# Refining a minibinder against an NTF2-related export protein

The target is an NTF2-related export protein from Baetidae, a mayfly family, and the sequence may cover just one domain.

Target sequence: MNKSQRDKNDLACQAADEFCKLYYECMDKTRHLINKLYLDSGLMVYNGTGVSGKDNIQKFIAELPATSHTISSLDAQPISEFAVGQQSTLTILIAGNVRIADRKPAYFVQDFTVTVHDSKWRIVSDCFRLQEPMT

The site lies mostly on the target's β-strands, where an 84-residue minibinder rests its first helix and first strand.

Starting binder: SEERRALERYAEAFARQLKSQVERLYAAGLIREGTEFPFRFRTASGRVYLRATVTFRDGRVLVRFRLADGSPLPLTREFRIARR

Predicted starting complex, target first:
Amino acid sequence: MNKSQRDKNDLACQAADEFCKLYYECMDKTRHLINKLYLDSGLMVYNGTGVSGKDNIQKFIAELPATSHTISSLDAQPISEFAVGQQSTLTILIAGNVRIADRKPAYFVQDFTVTVHDSKWRIVSDCFRLQEPMT
Amino acid sequence: SEERRALERYAEAFARQLKSQVERLYAAGLIREGTEFPFRFRTASGRVYLRATVTFRDGRVLVRFRLADGSPLPLTREFRIARR
């Protein structure tokens, strides 16, 4: 990997880290604002359930039990498939654990595709999958 | 060992997420045949503990995992992508 590509990957991971901290803080503490992180046409898959559109995503998330997320692992890649000369879209892959309501934490994985819209990162699509409980 | 089992847990879960993500990117026209990209799985402190190479070729996603030092894990996953 040459220096220029490494620099792009490092910047992508830094941006992803900042976005994910914002996302989970919002999800865990100010969930009523979560729709602001999605494009109007955003898509979510949550444990196999697909939800289309930021207003529908807001409603779906509001009905979930309270959550507390901890990130264990993160990687990000810029999408370089030829756009308009600047990277404005990232793919992000997360693993960690989540406490849902007052139950024991469980492992989760989540991916995001985010793009810059109106000078902020917005979710194009995401997919969340709960894994086995932690012992 | 327990540490190896934890790594295999995440590798399996990551493979499933990568398949889904590649399917979505392919449907959107954002990746093409022959695309290959690395992943470096990092702790919150930034330490790389697992590497993967994802290859999309001939309608298939191949995910190969290696330890941080480059030695291979005996984990390879292959998926076919639904055609559109």

All structures and binding effects here are computed, and none has been tested experimentally. Each candidate is made from, and compared with, the current lead, initially the starting binder. Changes always refer to binder residues.

## 1. Y10R/L30M

Helix residue Y10 packs against target A95, and loop residue L30 against target I79. The candidate ranks worse. Its placement is uncertain, so new contacts cannot be read, and either the added charge or the more flexible methionine could be responsible.

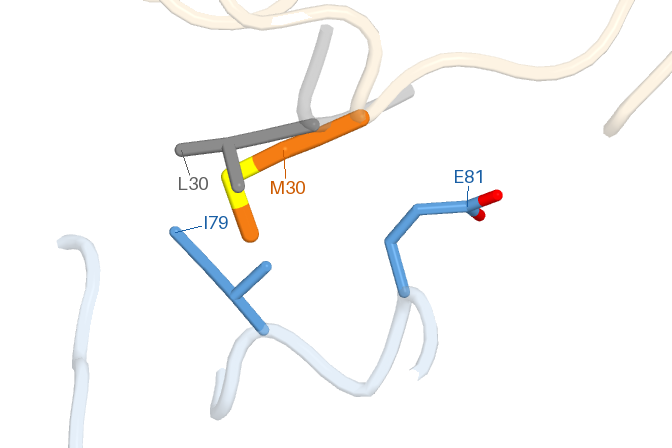
L30M, overlaid on the earlier pose, near target I79 and E81, with the old side chain gray, the new one orange and target residues blue. Here and below, any dashes link polar atoms that lie close in one sampled model; some don't hold up in repeat predictions, and the text doesn't count them.

## 2. F41L

F41, on the first strand, lies against target L93. Leucine is predicted to impair binding greatly, and no reliable binding mode emerges. Since leucine is also hydrophobic, the ring's size or flat shape probably matters.

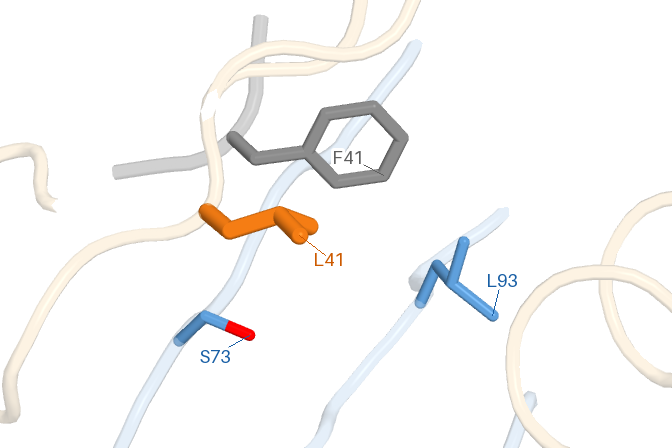
F41L beside target S73 and L93.

## 3. F14Y/L25F

On the helix, F14 touches target L93, A95 and V109, while L25 touches target I79 and T91. The calculation strongly disfavors the pair and cannot place the binder with confidence. A hydroxyl may be costly in this nonpolar patch, or a ring too bulky at 25.

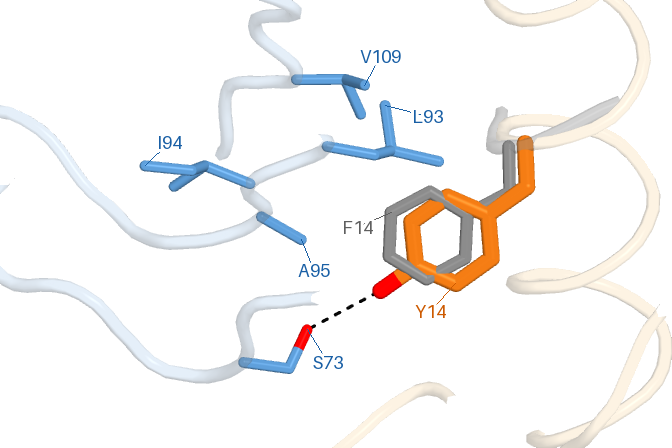
F14Y with target L93, A95 and V109.

## 4. R24L/L25W

Helix residue R24 forms a salt bridge with target D111 and a hydrogen bond with target S125; L25 sits on target I79 and T91. This candidate ranks worse, with no dependable pose. Leucine cannot make arginine's polar bonds, and tryptophan may crowd the surface.

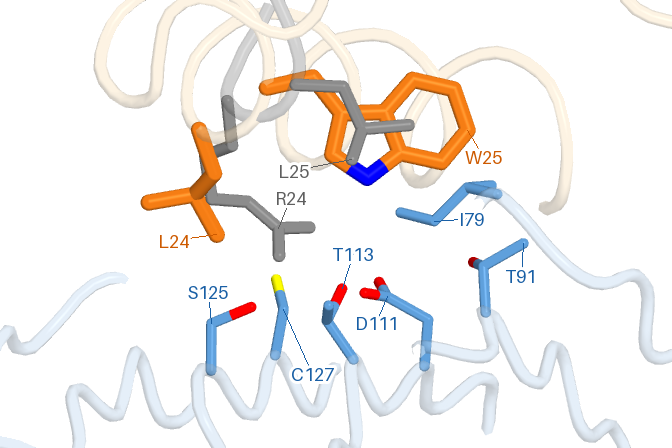
R24L/L25W near target I79, T91, D111 and S125.

## 5. F14L/L25F

F14 covers target L93, A95 and V109, and L25 meets target I79 and T91. Binding is predicted to be far weaker, and the pose is again unresolved. Leucine may underfill the patch, but L25F is shared with candidate 3 and could explain both results.

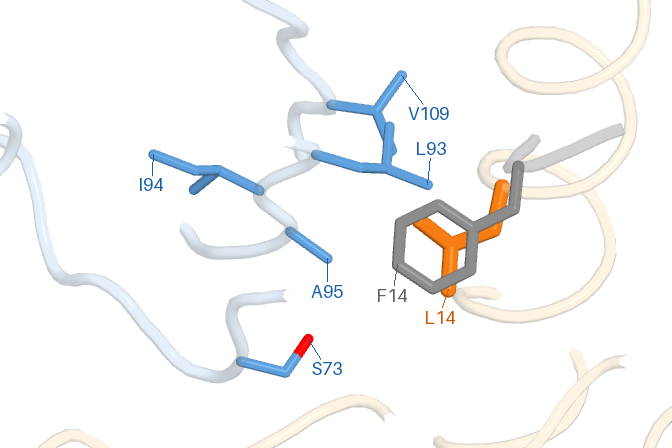
F14L with target L93, A95 and V109.

## 6. Q21L/L25N

Helix residue Q21 packs on target T91 and D111 and hydrogen-bonds to the backbone of target F112. L25 contacts target I79 and T91. The modelled interface improves, making this the current lead.

L21 keeps the packing without the hydrogen bond, while N25 shifts to target T113, touching it and hydrogen-bonding to it. Elsewhere, binder Q17 stops packing on target R129, and binder F39 on target D75. Moving the polar group one helical turn along may match the surface better, though neither change is tested alone.

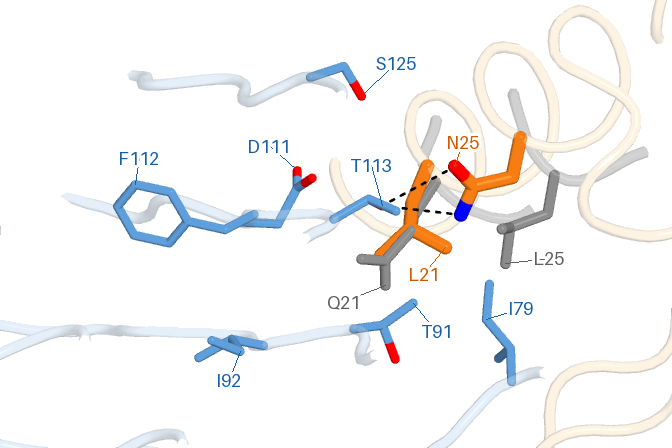
Q21L/L25N among target I79, T91, D111, F112 and T113.

## 7. L21Y/F39R

L21 rests on target T91 and D111, while strand residue F39 only grazes target D75, Q77 and T91. The candidate ranks far worse and has no trustworthy placement. Tyrosine may be too large, or arginine poorly suited to a spot beside the hydrophobic patch.

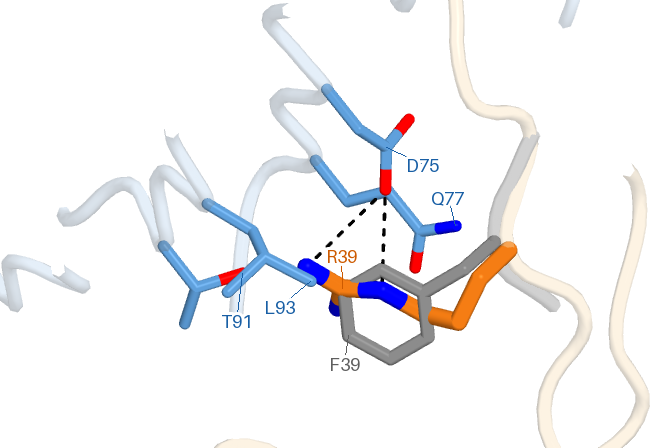
F39R near target D75, Q77, T91 and L93.

## 8. N25L/F37L

N25 hydrogen-bonds to target T113, and strand residue F37 packs against target Q77 and I79. The ranking is essentially unchanged, so the current lead stays. L25 now meets I79, while L37 keeps only Q77. Binder R24 gains packing on target C127 but loses its bond to target S125, and binder Q17 and L21 lose some packing. Gains and losses may cancel.

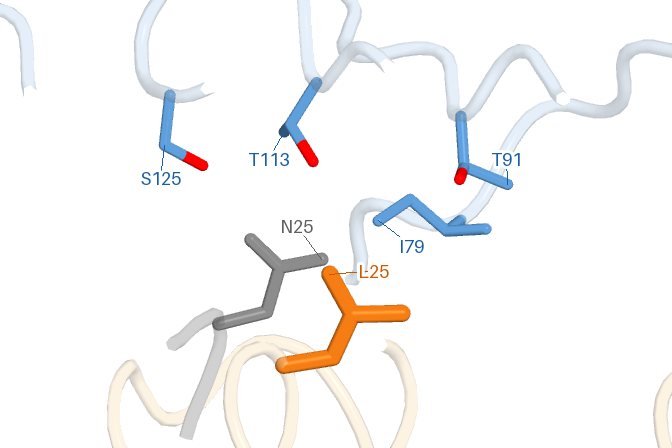
N25L near target I79, T91 and T113.

## 9. N25L/S71E

N25 bonds to target T113, whereas loop residue S71 has no lasting contact with the target. The modelled interface deteriorates sharply. L25 merely brushes target I79 and T113, E71 makes no stable contact, and binder P38 loses its backbone hydrogen bond to target Q77, although binder F39 gains target L93. The lost bonds may contribute, but candidate 8 tolerates N25L, so that change alone is an incomplete explanation.

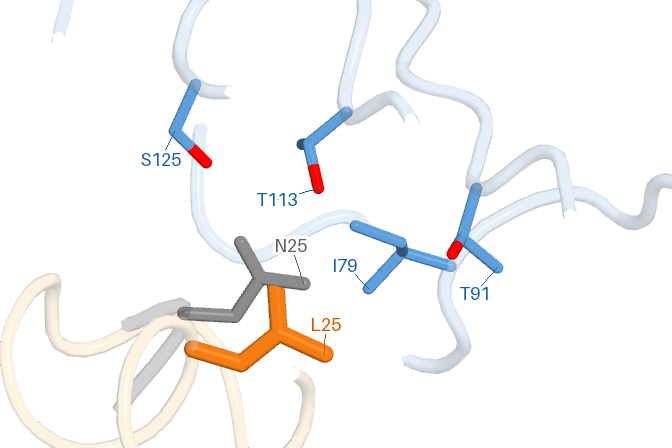
N25L with target I79, T91 and T113.

## 10. F39V

F39 makes only light contact with target D75, Q77 and T91. With valine, the binder is predicted to bind more weakly. V39 skims target D75, Q77 and L93, and binder R42 gains packing on target C13. These contacts explain little; the ring may fill space or support the binder's fold.

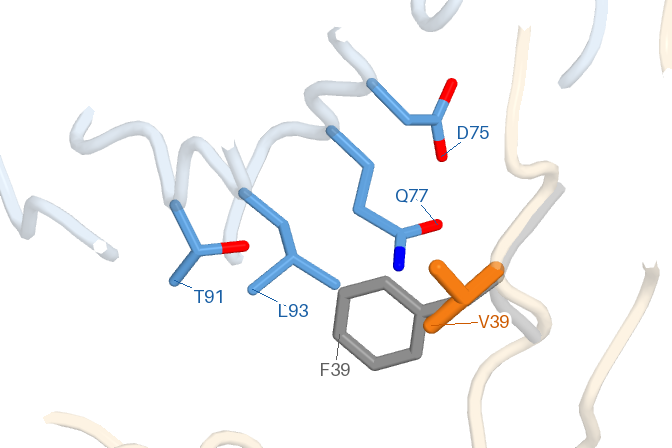
F39V beside target D75, Q77, T91 and L93.

## 11. A13K/R42S

Helix residue A13 sits just within reach of target V109 and Q131. Strand residue R42 makes backbone hydrogen bonds with target S73 and L74 and a salt bridge with target D75. The pair is strongly disfavored, leaving the pose in doubt. Serine cannot form the salt bridge, and lysine may not fit where alanine does.

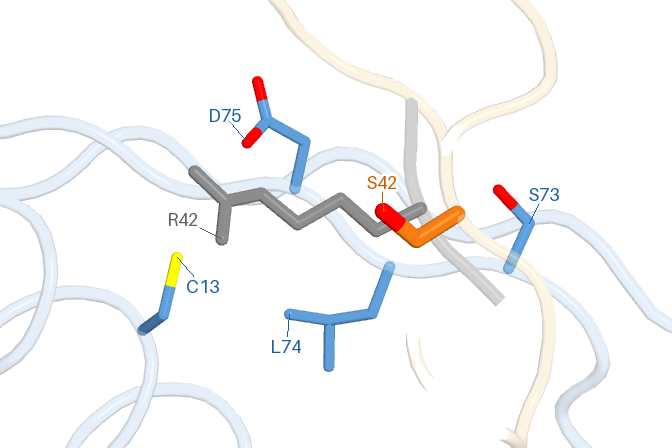
R42S, overlaid on the earlier pose, near target S73, L74 and D75.

## 12. R9Q/R40E

In the current lead, helix residue R9 packs on target M134, and the backbone of strand residue R40 hydrogen-bonds to target D75. The changes are predicted to impair binding. Q9 retains M134, but E40 loses the bond and hardly reaches target L74 and D75. Repulsion between glutamate and D75 is plausible. Binder R16 also comes close to the like-charged target R129.

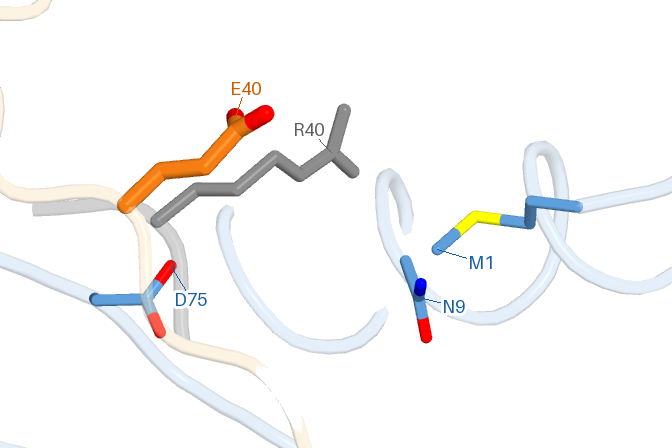
R40E near target M1, N9 and D75.

## 13. P38D

P38, on the first strand, hydrogen-bonds through its backbone to target Q77. Aspartate is favored by the calculation, and this becomes the current lead. The backbone bond persists. Binder F39 regains packing on target D75, and binder Q17 trades packing on target D111 for R129, although binder R16 also nears that positive residue. Removing proline's constraint may help the strand settle, or the negative charge may suit this arginine-rich binder.

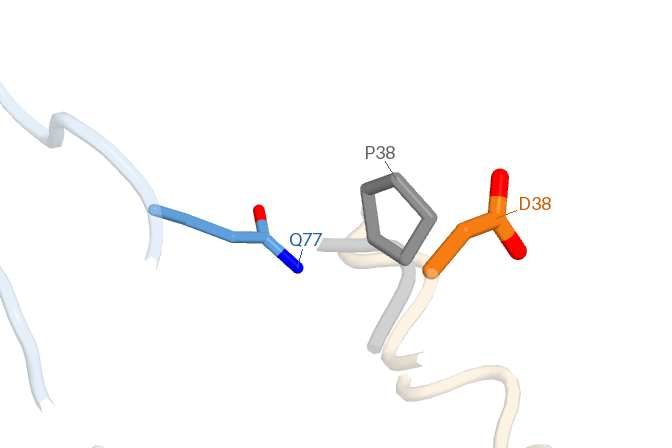
P38D beside target Q77.

## 14. R16A/R40Q

Helix residue R16 lies near the like-charged target R129, and the R40 backbone bonds to target D75. The candidate ranks worse. Q40 keeps its backbone bond, A16 has no persistent contact, and binder Q17 loses its hydrogen bond to R129. Any relief from repulsion seems outweighed, perhaps by that loss or by removing a positive charge near D75.

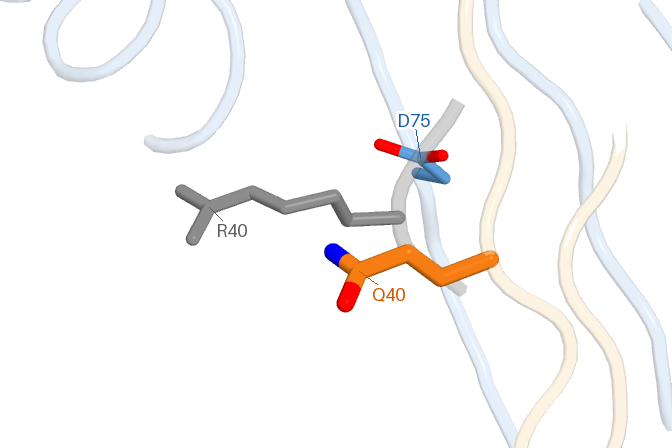
R40Q beside target D75.

## 15. Y10S

Y10 now packs against target Y107. Serine leaves predicted binding about the same, and the current lead is kept. S10 makes no lasting contact, while binder R32 gains packing on target F82. The aromatic ring at 10 appears dispensable.

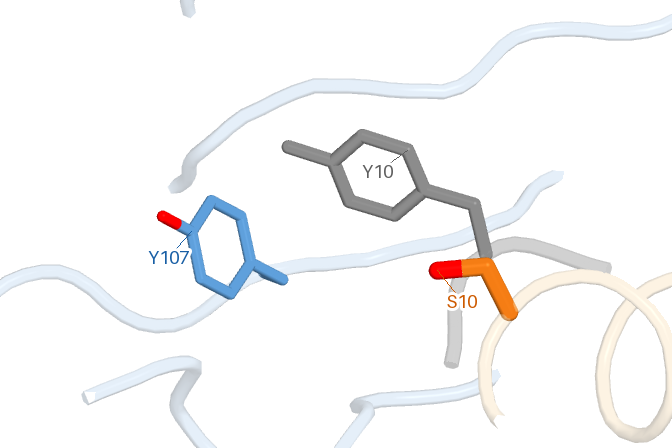
Y10S near target Y107.

## 16. S20A/N25L

Helix residue S20 lightly touches target C127 and R129, and N25 bonds to target T113. The binder is predicted to bind much more weakly. A20 just reaches R129, and L25 packs on target I79 and T113 without a hydrogen bond. Binder Q17 loses its bond and packing with R129, and binder L21 loses target T91. Disturbing this polar network may be the cost, though neither change can be singled out.

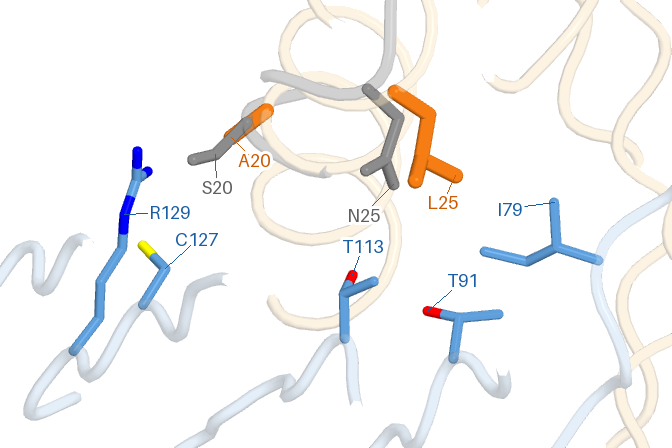
S20A/N25L among target I79, T91, T113, C127 and R129.

## 17. D38A

D38 holds target Q77 through a backbone hydrogen bond. With alanine, the modelled interface deteriorates. The bond survives, so contacts do not explain the result. Aspartate's charge or polarity probably contributes something beyond the removal of proline.

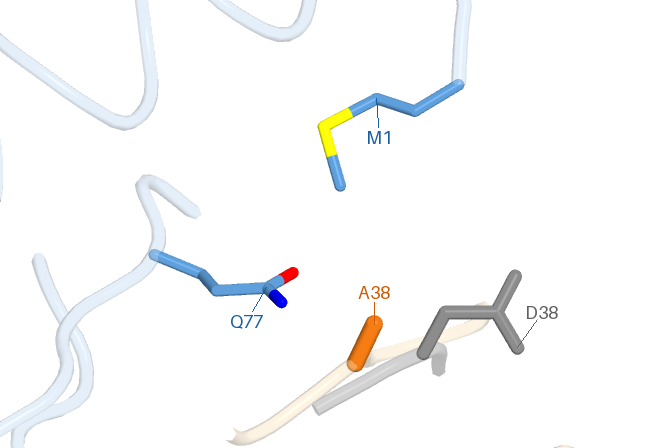
D38A near target M1 and Q77.

## 18. Y10Q/F37I

Y10 packs against target Y107, and F37 against target Q77. The candidate ranks far better and becomes the current lead. Q10 keeps the packing and adds a hydrogen bond to Y107, while I37 stays on Q77. Binder R24 gains packing on target D126, and binder F41 on target D75. Glutamine may offer reach that serine lacks, and β-branched isoleucine suits a strand, but their contributions cannot be separated.

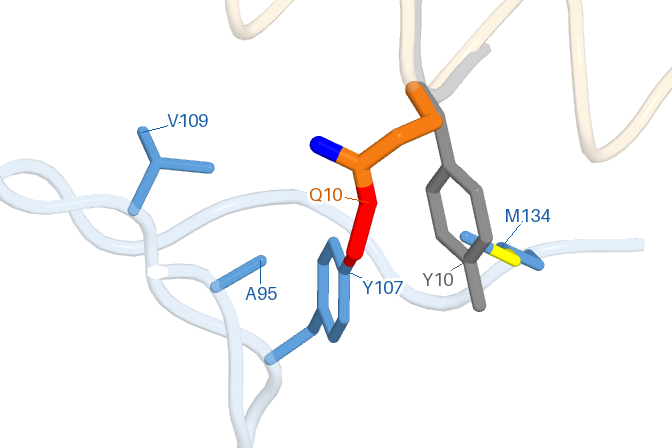
Y10Q among target A95, Y107, V109 and M134.

## The resulting design

Candidate 18 is the best overall, carrying Y10Q, Q21L, L25N, F37I and P38D. It ranks far better than the starting binder, and its interface is predicted with confidence.

Final binder: SEERRALERQAEAFARQLKSLVERNYAAGLIREGTEIDFRFRTASGRVYLRATVTFRDGRVLVRFRLADGSPLPLTREFRIARR

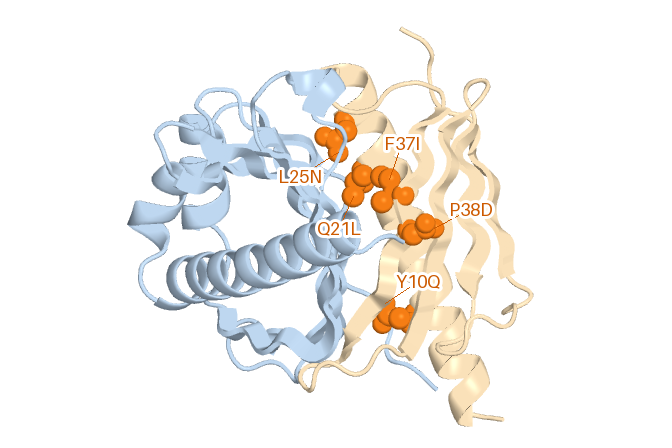
The final complex, with the target pale blue, the binder pale orange and the changed side chains as orange spheres.

## What this target wants from a binder

The predictions favor hydrophobic cover over target L93 and A95, supplied by binder F14, L18, F39 and F41. The evidence for phenylalanine is clearest at 41 and 39, where smaller aliphatic replacements alone are disfavored.

Along the helix, the favored design pairs binder L21 with target T91 and surrounds it with polar partners: binder Q17 for target D111 and R129, R24 for target D111 and S125, and N25 for target T113. Farther back, binder Q10 bonds to target Y107. Support for L21, N25, Q10 and I37 comes from paired changes.

The binder's strand makes backbone hydrogen bonds along target S72 to D75 and with Q77. Here the calculation prefers aspartate at 38 to proline or alanine, and the best design retains arginines at 40 and 42 near target D75.

The predictions argue against shrinking F39 or F41. More tentatively, since these changes come only in pairs, they discourage aromatics at 21 or 25, lysine at 13, glutamate at 40, and replacing F14, R24 or R42.